Client: What is the target, and where does the binder sit on it?

Consultant: It is a LuxR-family regulatory protein from the Terrabacteria group, possibly just one domain. The site combines a helical surface with a loop near the start of the chain. The binder is a nanobody, numbered sequentially along its chain. Every structure and binding effect here comes from computation rather than measurement.

Client: This is the target sequence: MTRTGADIRALPPGADASLDRLSPREREVAALVTLGLSDREISDRLVISRRTAESHVAHILAKLGFTSRVQVAAHMTRCLEGLPKR

And this is the starting nanobody: DVQLQESGGGLVQAGGSLRLSCAASGSISDLLVLGWWRQAPGKEREFVARIFANGGIRLADSVKGRFTISIDSAENTLALQMNRLKPEDTAVYYCFAFTSNKYWGQGTQVTVSS

Predicted starting complex, target first:
């Protein structure tokens, strides 16, 4: 599969397709969770309410089948580095 | 929407150095993850290096000690300093960025001759 210029539509081969199940905002929030930001810091960074940030985190957990932010961070790191899940 | 453009590739002899740059169309400080992948002819793309917005760096084992990834905020660029290059480093190098969407550059060829 060949990528086209600056308009890249997928992660590198080996990335978990689970990121495609997240909305664009949820992918952004998941990346911020990976950076170690709290819900407050996420709300400040994205200029949204803390309640909205908390909702995004809850939806990410549900969609990915995780129960903790640590699981999200580990998963995102593997996806962004192109490693297979497990 | 972010556009990425790599530069700095070329032909270099083994043991030499190159510095790749990746210019971003928007503010690079708004990007959460930045990195470099490479693809050699006939091989799958492989991870080279990434840097998180918080400064967290990871390099692939095959390039540790030889490559350095950095962000130049003043120039709004991501850089890859490649030292002690080997023929095995020959590949097209792609800049990658992530926030809500995934962004790739078009690639720059690096060729290391013995």
């Amino acid at each position: 599969m060949t990528r086209t210029g600056a308009d890249i539509r997928a992660l590198p081969p080996g990335a978990d397709a689970s990121l495609d199940r997240l909305s664009p905002r949820e992918r952004e929030v998941a990346a911020l969770v990976t950076l170690g930001l709290s819900d407050r810091e996420i709300s400040d960074r994205l200029v949204i309410s803390r309640r909205t940030a908390e909702s995004h985190v809850a939806h990410i957990l549900a969609k990915l089948g995780f129960t903790s932010r640590v699981q999200v961070a580990a998963h995102m790191t593997r996806c962004l580095e192109g490693l297979p899940k497990r | 929407d972010v556009q990425l453009q790599e530069s700095g590739g070329g032909l270099v002899q083994a043991g030499g150095s190159l510095r790749l740059s990746c210019a971003a169309s928007g503010s690079i400080s708004d990007l959460l993850v930045l990195g470099w992948w490479r693809q050699a002819p006939g091989k799958e793309r492989e991870f080279v290096a990434r840097i998180f917005a918080n400064g967290g760096i990871r390099l692939a084992d095959s390039v540790k000690g030889r490559f350095t990834i950095s962000i130049d905020s003043a120039e709004n660029t991501l850089a890859l300093q490649m030292n002690r290059l080997k023929p095995e480093d020959t590949a097209v190098y792609y800049c990658f960025a992530f926030t809500s969407n995934k962004y790739w550059g078009q690639g720059t060829q690096v060729t290391v001759s013995s």

How do they meet?

Consultant: The binder's CDR1 and CDR2 lie against the helix bearing target L32 and L35, while CDR3 spans target L11, P24, R27, A31, M76 and L80. Binder R50 and R58 form salt bridges with target E81, and framework residues cover target I8, P12 and P13. Each step makes swaps in the parent sequence, the best design so far, and is judged against it.

Client: Binder L31, in CDR1, has no stable contact with the target. Would L31F strengthen the predicted grip?

Consultant: No, the predicted grip weakens, and the variant has no reliable docked position. The contacts don't explain why. The starting design remains the parent sequence.

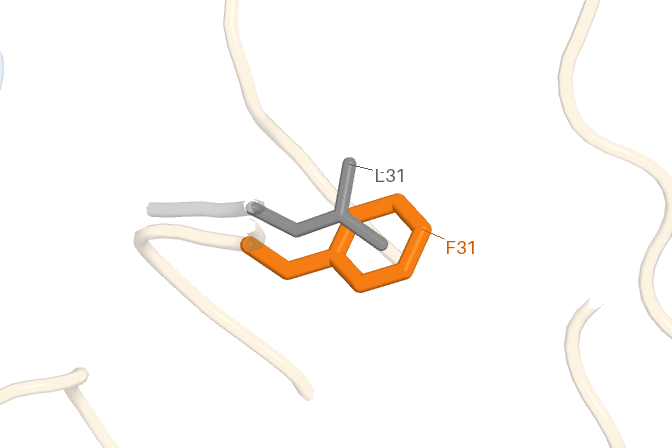
L31F, with no target residue near enough to draw; close-ups show the old side chain in gray, the new one in orange and target residues in blue. Throughout, dashed lines are the polar contacts of just the one model drawn; a bond that most other predictions lack is treated as absent in the text.

Client: Binder L32, also in CDR1, rests against target L32 and L35. Should L32Y be avoided?

Consultant: No, it greatly boosts predicted binding. Y32 hydrogen-bonds to target E28 and packs against E28, A31 and L32. Tyrosine probably suits this mixed patch because its ring covers nonpolar surface while its hydroxyl can reach a carboxylate. L32Y joins the parent sequence.

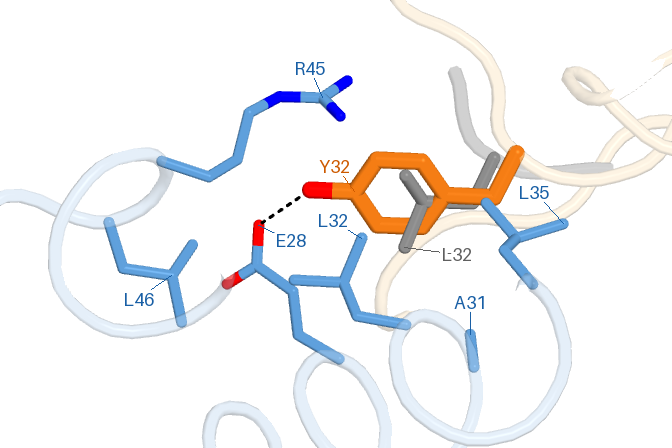
L32Y with target E28, A31, L32 and L35.

Client: Take that Y32, with its packing and its bond to target E28. Is Y32I enhancing, neutral or detrimental for predicted affinity?

Consultant: Detrimental. I32 touches target E28, A31, L32 and L35, and binder N54 and S100 gain packing on target L35 and E28, respectively. But the hydrogen bond is gone, and extra packing apparently cannot replace it. Y32 stays.

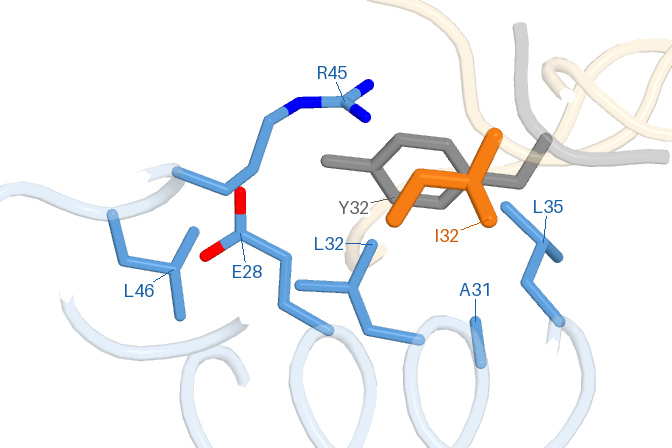
Y32I with target E28, A31, L32 and L35.

Client: Binder S100, in CDR3, leans on target P24, and its backbone hydrogen-bonds to target R27. Could S100A cost some predicted grip?

Consultant: No, the modelled grip stays about as before. Alanine preserves these contacts, suggesting that the serine hydroxyl adds little. The swap is not carried forward.

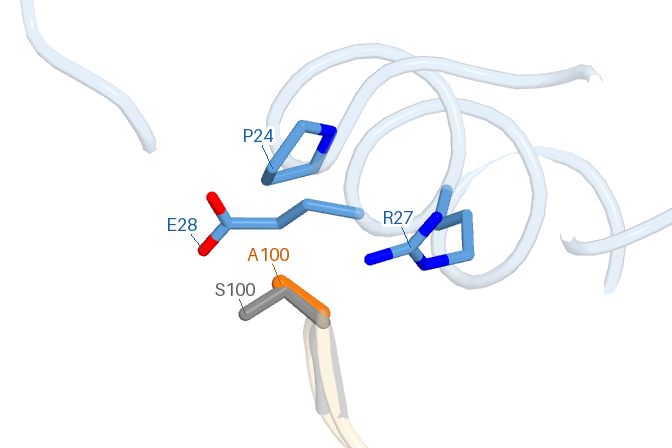
S100A with target P24, R27 and E28.

Client: Binder L31 still makes no lasting contact. With Y32 beside it, would L31F strengthen the predicted grip?

Consultant: No, predicted binding stays roughly where it was. F31 finds no partner either. Elsewhere, binder R45 picks up target I8 and binder K102 forms a salt bridge with target D16, without a net benefit. The parent sequence is unchanged, though a swap that hurt earlier is tolerated in this background.

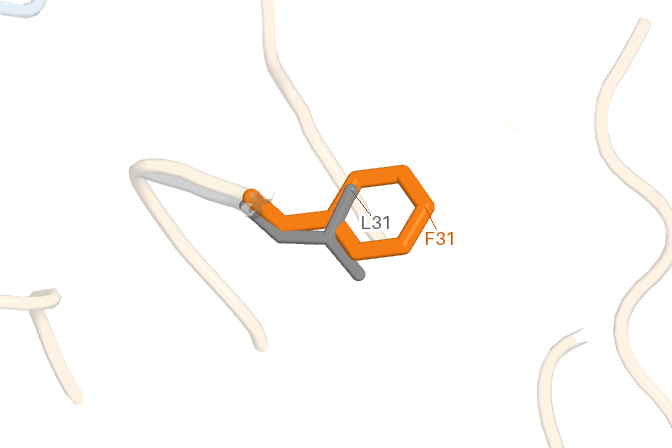
L31F in the Y32 background, with no target residue within drawing range.

Client: Binder K102, in CDR3, only grazes target A15 and L19, and L31 remains out of contact. Should L31F+K102G be avoided?

Consultant: No, it boosts predicted binding. The binder shifts, and the G102 backbone hydrogen-bonds to the backbone of target R9. Binder W37 gains packing on target P13, F96 on P12, and F98 on L11. F31 still has no steady partner and was neutral alone, so K102G is the likelier cause. Removing the side chain may let CDR3 settle closer to the target's loop. Both swaps enter the parent sequence.

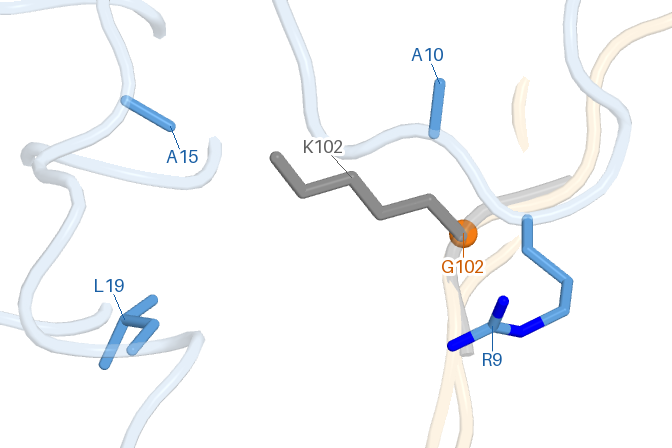
K102G with target R9, A10, A15 and L19.

Client: Binder G102 and Y103 now bond backbone to backbone with target R9 and I8, respectively. How would you classify the effect of G102I+Y103F on predicted affinity?

Consultant: Detrimental. I102 packs against target L11 and L80, but the backbone bonds disappear and F103 has no steady contact. Binder F96 also loses target P12 and L80, and F98 loses L11. A branched side chain may wedge the chains apart, though the two swaps can't be separated. Neither is kept.

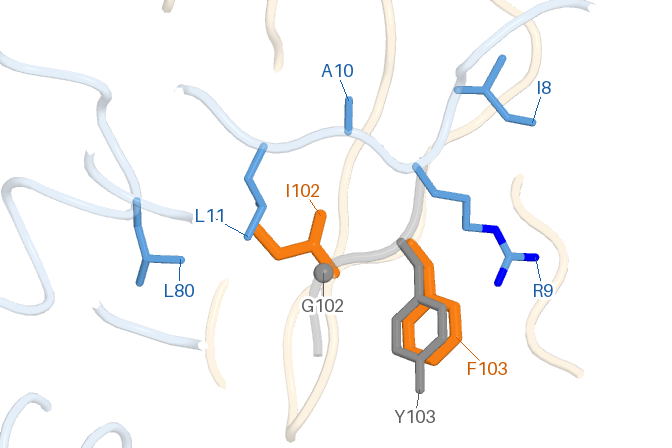
G102I+Y103F with target I8, R9, A10, L11 and L80.

Client: Binder V33, in CDR1, just brushes target L80, while R58, in CDR2, packs against target E81 and forms a salt bridge with it. Could V33T+R58S cost some predicted grip?

Consultant: Yes, the predicted grip loosens sharply, and no dependable binding arrangement emerges. Serine is too short and lacks the charge to replace arginine, a plausible cause, but V33T may contribute. The parent sequence stands.

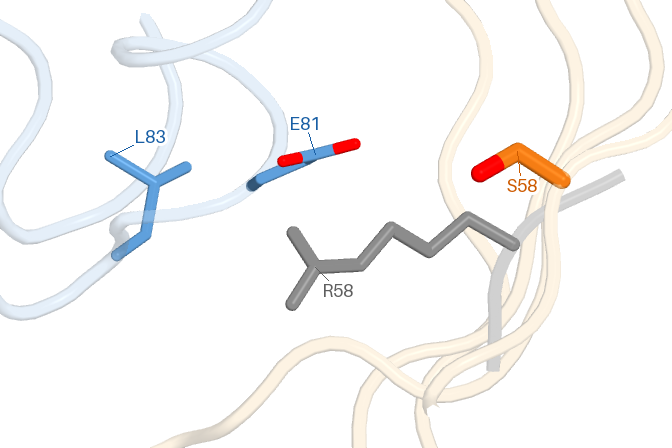
R58S with target E81 and L83.

Client: Back to binder G102 and its backbone bond with target R9. Would G102E strengthen the predicted grip?

Consultant: No, it weakens the modelled grip. The binder shifts, leaving E102 only skimming target P13 and G14. Binder W104 gains target L11, but the packing that W37, F96 and F98 acquired with K102G is lost. Lysine, isoleucine and glutamate all appear in poorer designs than glycine, which suggests that this spot prefers no side chain. G102 stays.

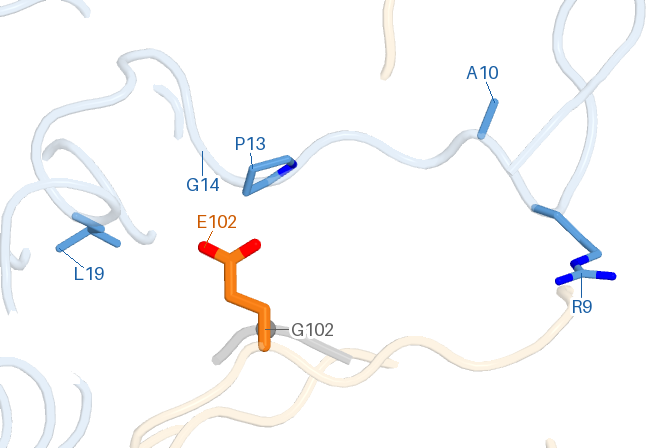
G102E with target R9, A10, P13 and G14.

Client: Binder G56, in CDR2, has no consistent target contact. Should G56N be avoided?

Consultant: Not necessarily; it's predicted to be neutral, and it isn't adopted. N56 also stays clear of the target. The bond from binder G102 to target R9 drops out with no evident cost, so that bond alone probably doesn't explain glycine's advantage at 102.

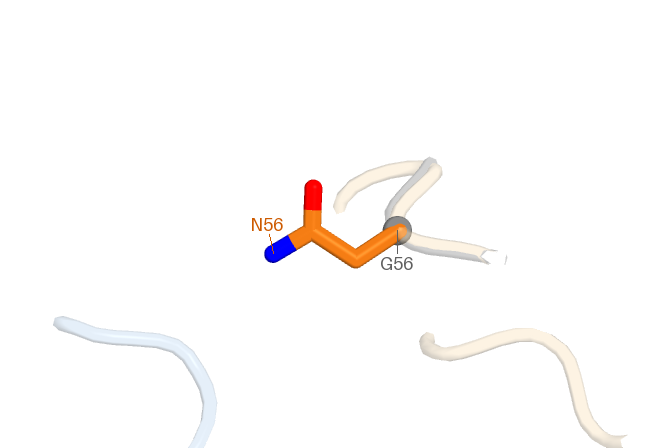
G56N, with no target residue close enough to show.

Client: Binder F98, in CDR3, sits among target L11, A31, M76 and L80. For predicted affinity, is F98D enhancing, neutral or detrimental?

Consultant: Strongly detrimental, with no credible pose for the variant. Those neighbors are all nonpolar. Aspartate would leave the ring's space unfilled and bury a charge without a partner, which likely explains the loss. F98 stays.

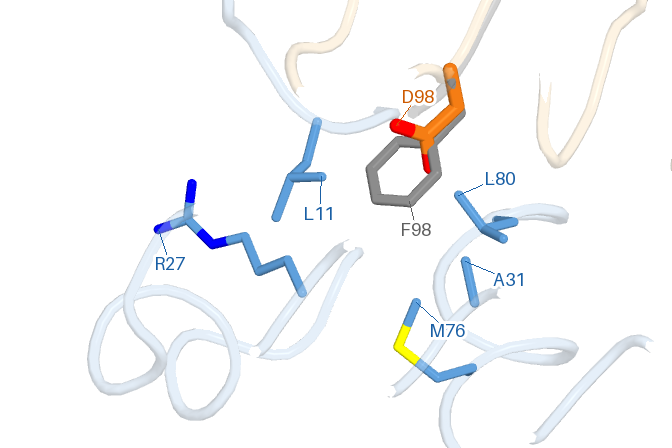
F98D laid onto the parent's pose, with target L11, R27, A31, M76 and L80.

Client: Binder Y32 bonds to target E28 and covers E28, A31, L32 and L35, while F98 fills that nonpolar patch. Could Y32L+F98I cost some predicted grip?

Consultant: Yes, the predicted grip loosens greatly, and the binder cannot be placed with confidence. Both replacements are hydrophobic, so greasiness alone seems insufficient, but this step can't divide the blame. Both aromatic residues stay.

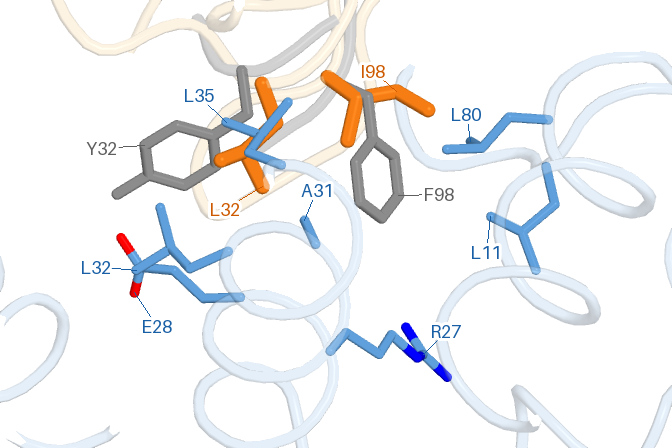
Y32L+F98I laid onto the parent's pose, with target L11, E28, A31, L32, L35 and L80.

Client: Binder R50, in CDR2, lies against target E81 in a salt bridge, and F96, in CDR3, touches target P12 and L80. Would R50H+F96L strengthen the predicted grip?

Consultant: No, the computed grip is much weaker. H50 contacts target L80 instead of E81, and L96 hardly reaches P12. Binder F98 also loses target A31, and W104 loses its hydrogen bond to the backbone of target A10. Histidine is shorter than arginine and mostly uncharged, and leucine covers less than phenylalanine, so either could be responsible. Neither is kept.

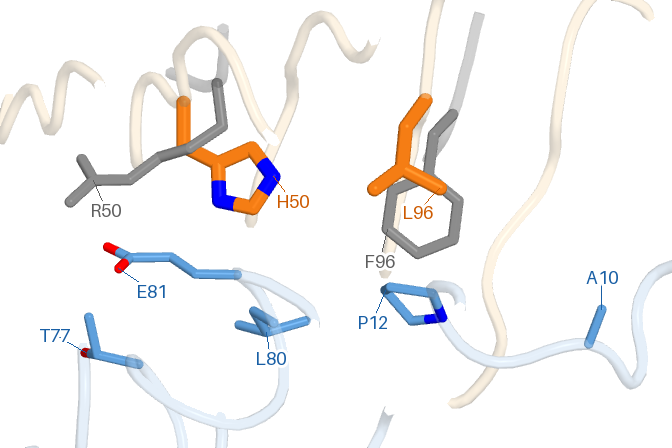
R50H+F96L with target A10, P12, T77, L80 and E81.

Client: Binder S29, in CDR1, has no regular partner on the target. Should S29L be avoided?

Consultant: Not necessarily; the predicted effect is neutral. L29 finds nothing to rest on, so its added bulk presumably goes unused. The bond from binder G102 to target R9 again disappears. The parent sequence keeps S29.

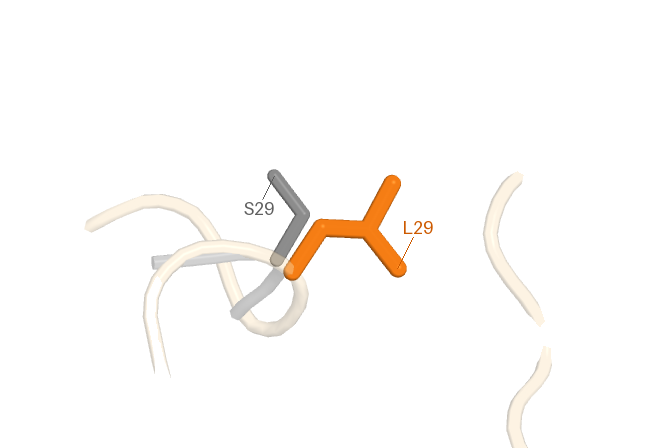
S29L, with no target residue near enough to appear.

Client: Binder Y32 holds target E28 and the neighboring helix face, and F52, in CDR2, lies on target T34 and L35. How do you classify Y32L+F52Y for predicted affinity?

Consultant: Detrimental, by a wide margin. Y52 keeps the old packing and adds a hydrogen bond to target T77. Binder L32 touches target A31, L32 and L35 but loses E28 entirely, and the G102 bond to target R9 goes too. The new bond to T77 apparently cannot offset the losses, and the pair is dropped.

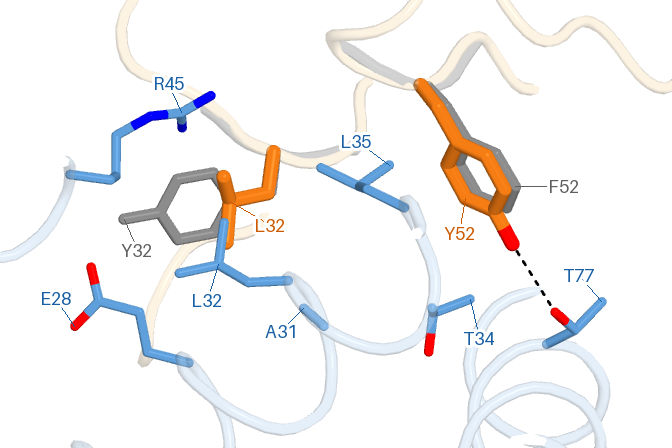
Y32L+F52Y with target E28, A31, L32, T34, L35 and T77.

Client: Starting again from binder Y32, bonded to target E28 and lying across A31, L32 and L35, could Y32L alone cost some predicted grip?

Consultant: Yes, the predicted grip loosens sharply. Leucine again keeps the nonpolar neighbors but misses target E28, and the G102 bond to target R9 is lost. This swap is enough to account for the large drops in both pairs containing it, so the separate effects of F98I and F52Y remain unknown. Y32 stays.

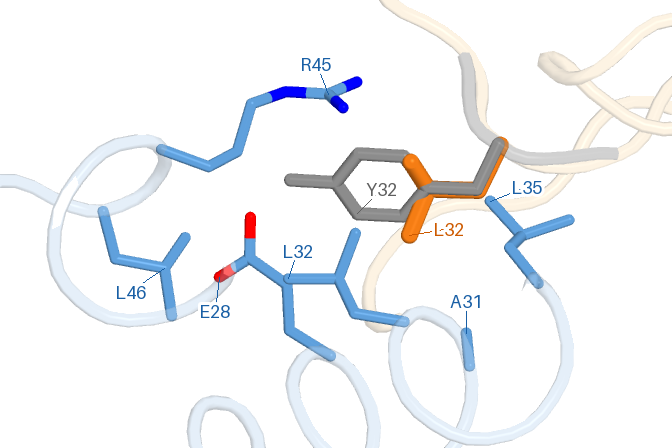
Y32L with target E28, A31, L32 and L35.

Client: Binder T99, in CDR3, lightly brushes target R27, E28 and A31, a patch it shares with Y32 and its bond to E28. Would Y32W+T99P strengthen the predicted grip?

Consultant: No, it greatly weakens the predicted grip and leaves no trustworthy pose. Tryptophan is bulkier and lacks the hydroxyl, while proline restricts the backbone and might distort CDR3. Either could do the damage, and neither is carried forward.

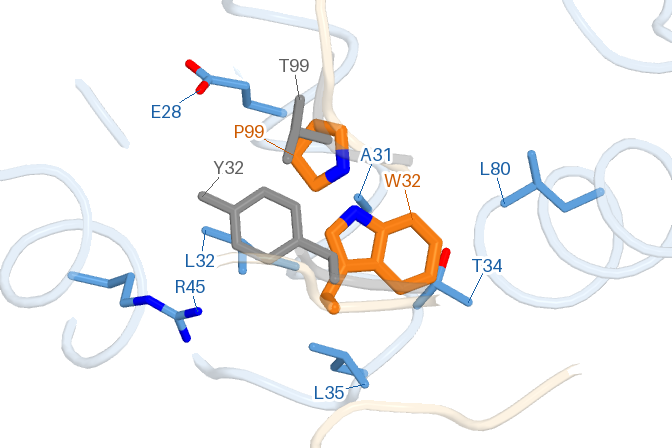
Y32W+T99P with target E28, A31, L32, T34, L35 and L80.

Client: Binder N101, in CDR3, packs against target R9 and hydrogen-bonds to target R27. Should N101Q be avoided?

Consultant: Not necessarily; it's neutral in the predictions. Yet Q101 keeps no steady contact, binder G102 loses its bond to target R9, and W104 loses target P13. The contacts don't explain why this costs so little. The parent sequence retains N101.

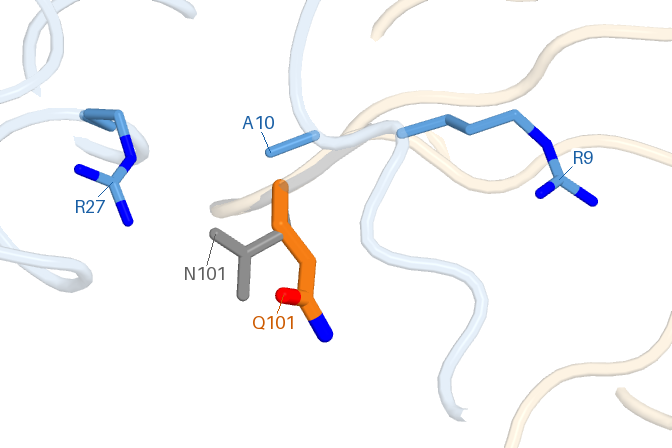
N101Q with target R9, A10 and R27.

Client: Binder R58 pairs with target E81, and F96 rests on target P12 and L80. Is R58Y+F96L enhancing, neutral or detrimental for predicted affinity?

Consultant: Heavily detrimental, and the complex cannot be modelled with confidence. Tyrosine cannot supply the salt bridge, and leucine offers less surface for packing. Neither swap appears alone, so their shares are unknown. Both are set aside.

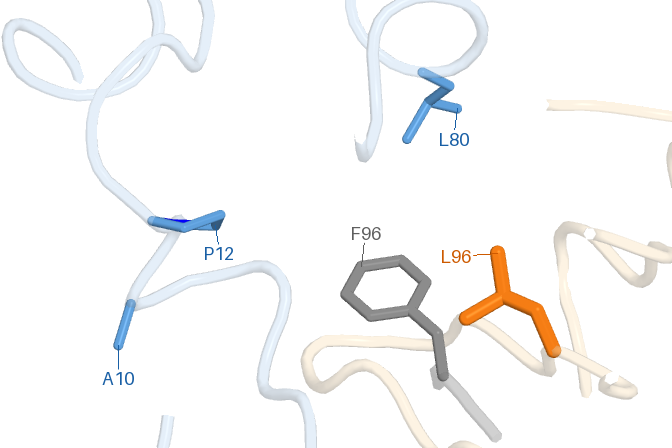
F96L with target A10, P12 and L80.

Client: Which design comes out best overall?

Consultant: The one carrying L31F+L32Y+K102G. It is predicted to bind far better than the start, with a confidently modelled interface.

Its sequence is: DVQLQESGGGLVQAGGSLRLSCAASGSISDFYVLGWWRQAPGKEREFVARIFANGGIRLADSVKGRFTISIDSAENTLALQMNRLKPEDTAVYYCFAFTSNGYWGQGTQVTVSS

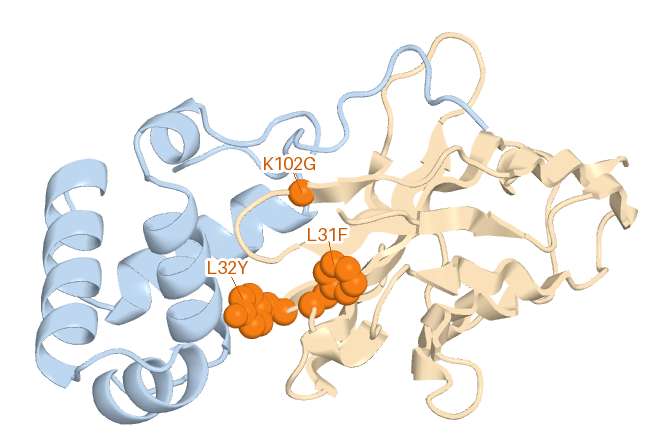
The whole final complex, with the target pale blue, the binder pale orange and side chains that differ from the start as orange spheres.

Client: So what does this target want from a binder?

Consultant: The predictions most clearly favor tyrosine at binder position 32, bonding to target E28 while covering A31, L32 and L35. They favor glycine at 102, apparently letting CDR3 lie along the target's I8 to P13 loop, and a large nonpolar side chain at 98, with phenylalanine fitting among target L11, A31, M76 and L80.

They also favor keeping binder R50 and R58 beside target E81, and F96 against target P12 and L80, although that evidence comes only from paired swaps. Binder positions 29, 56, 100 and 101 tolerate the swaps tried, as does 31 once Y32 is present.

The predictions argue against leucine or isoleucine at 32, a negative charge at 98, a long or bulky side chain at 102, and combinations that remove an arginine from target E81.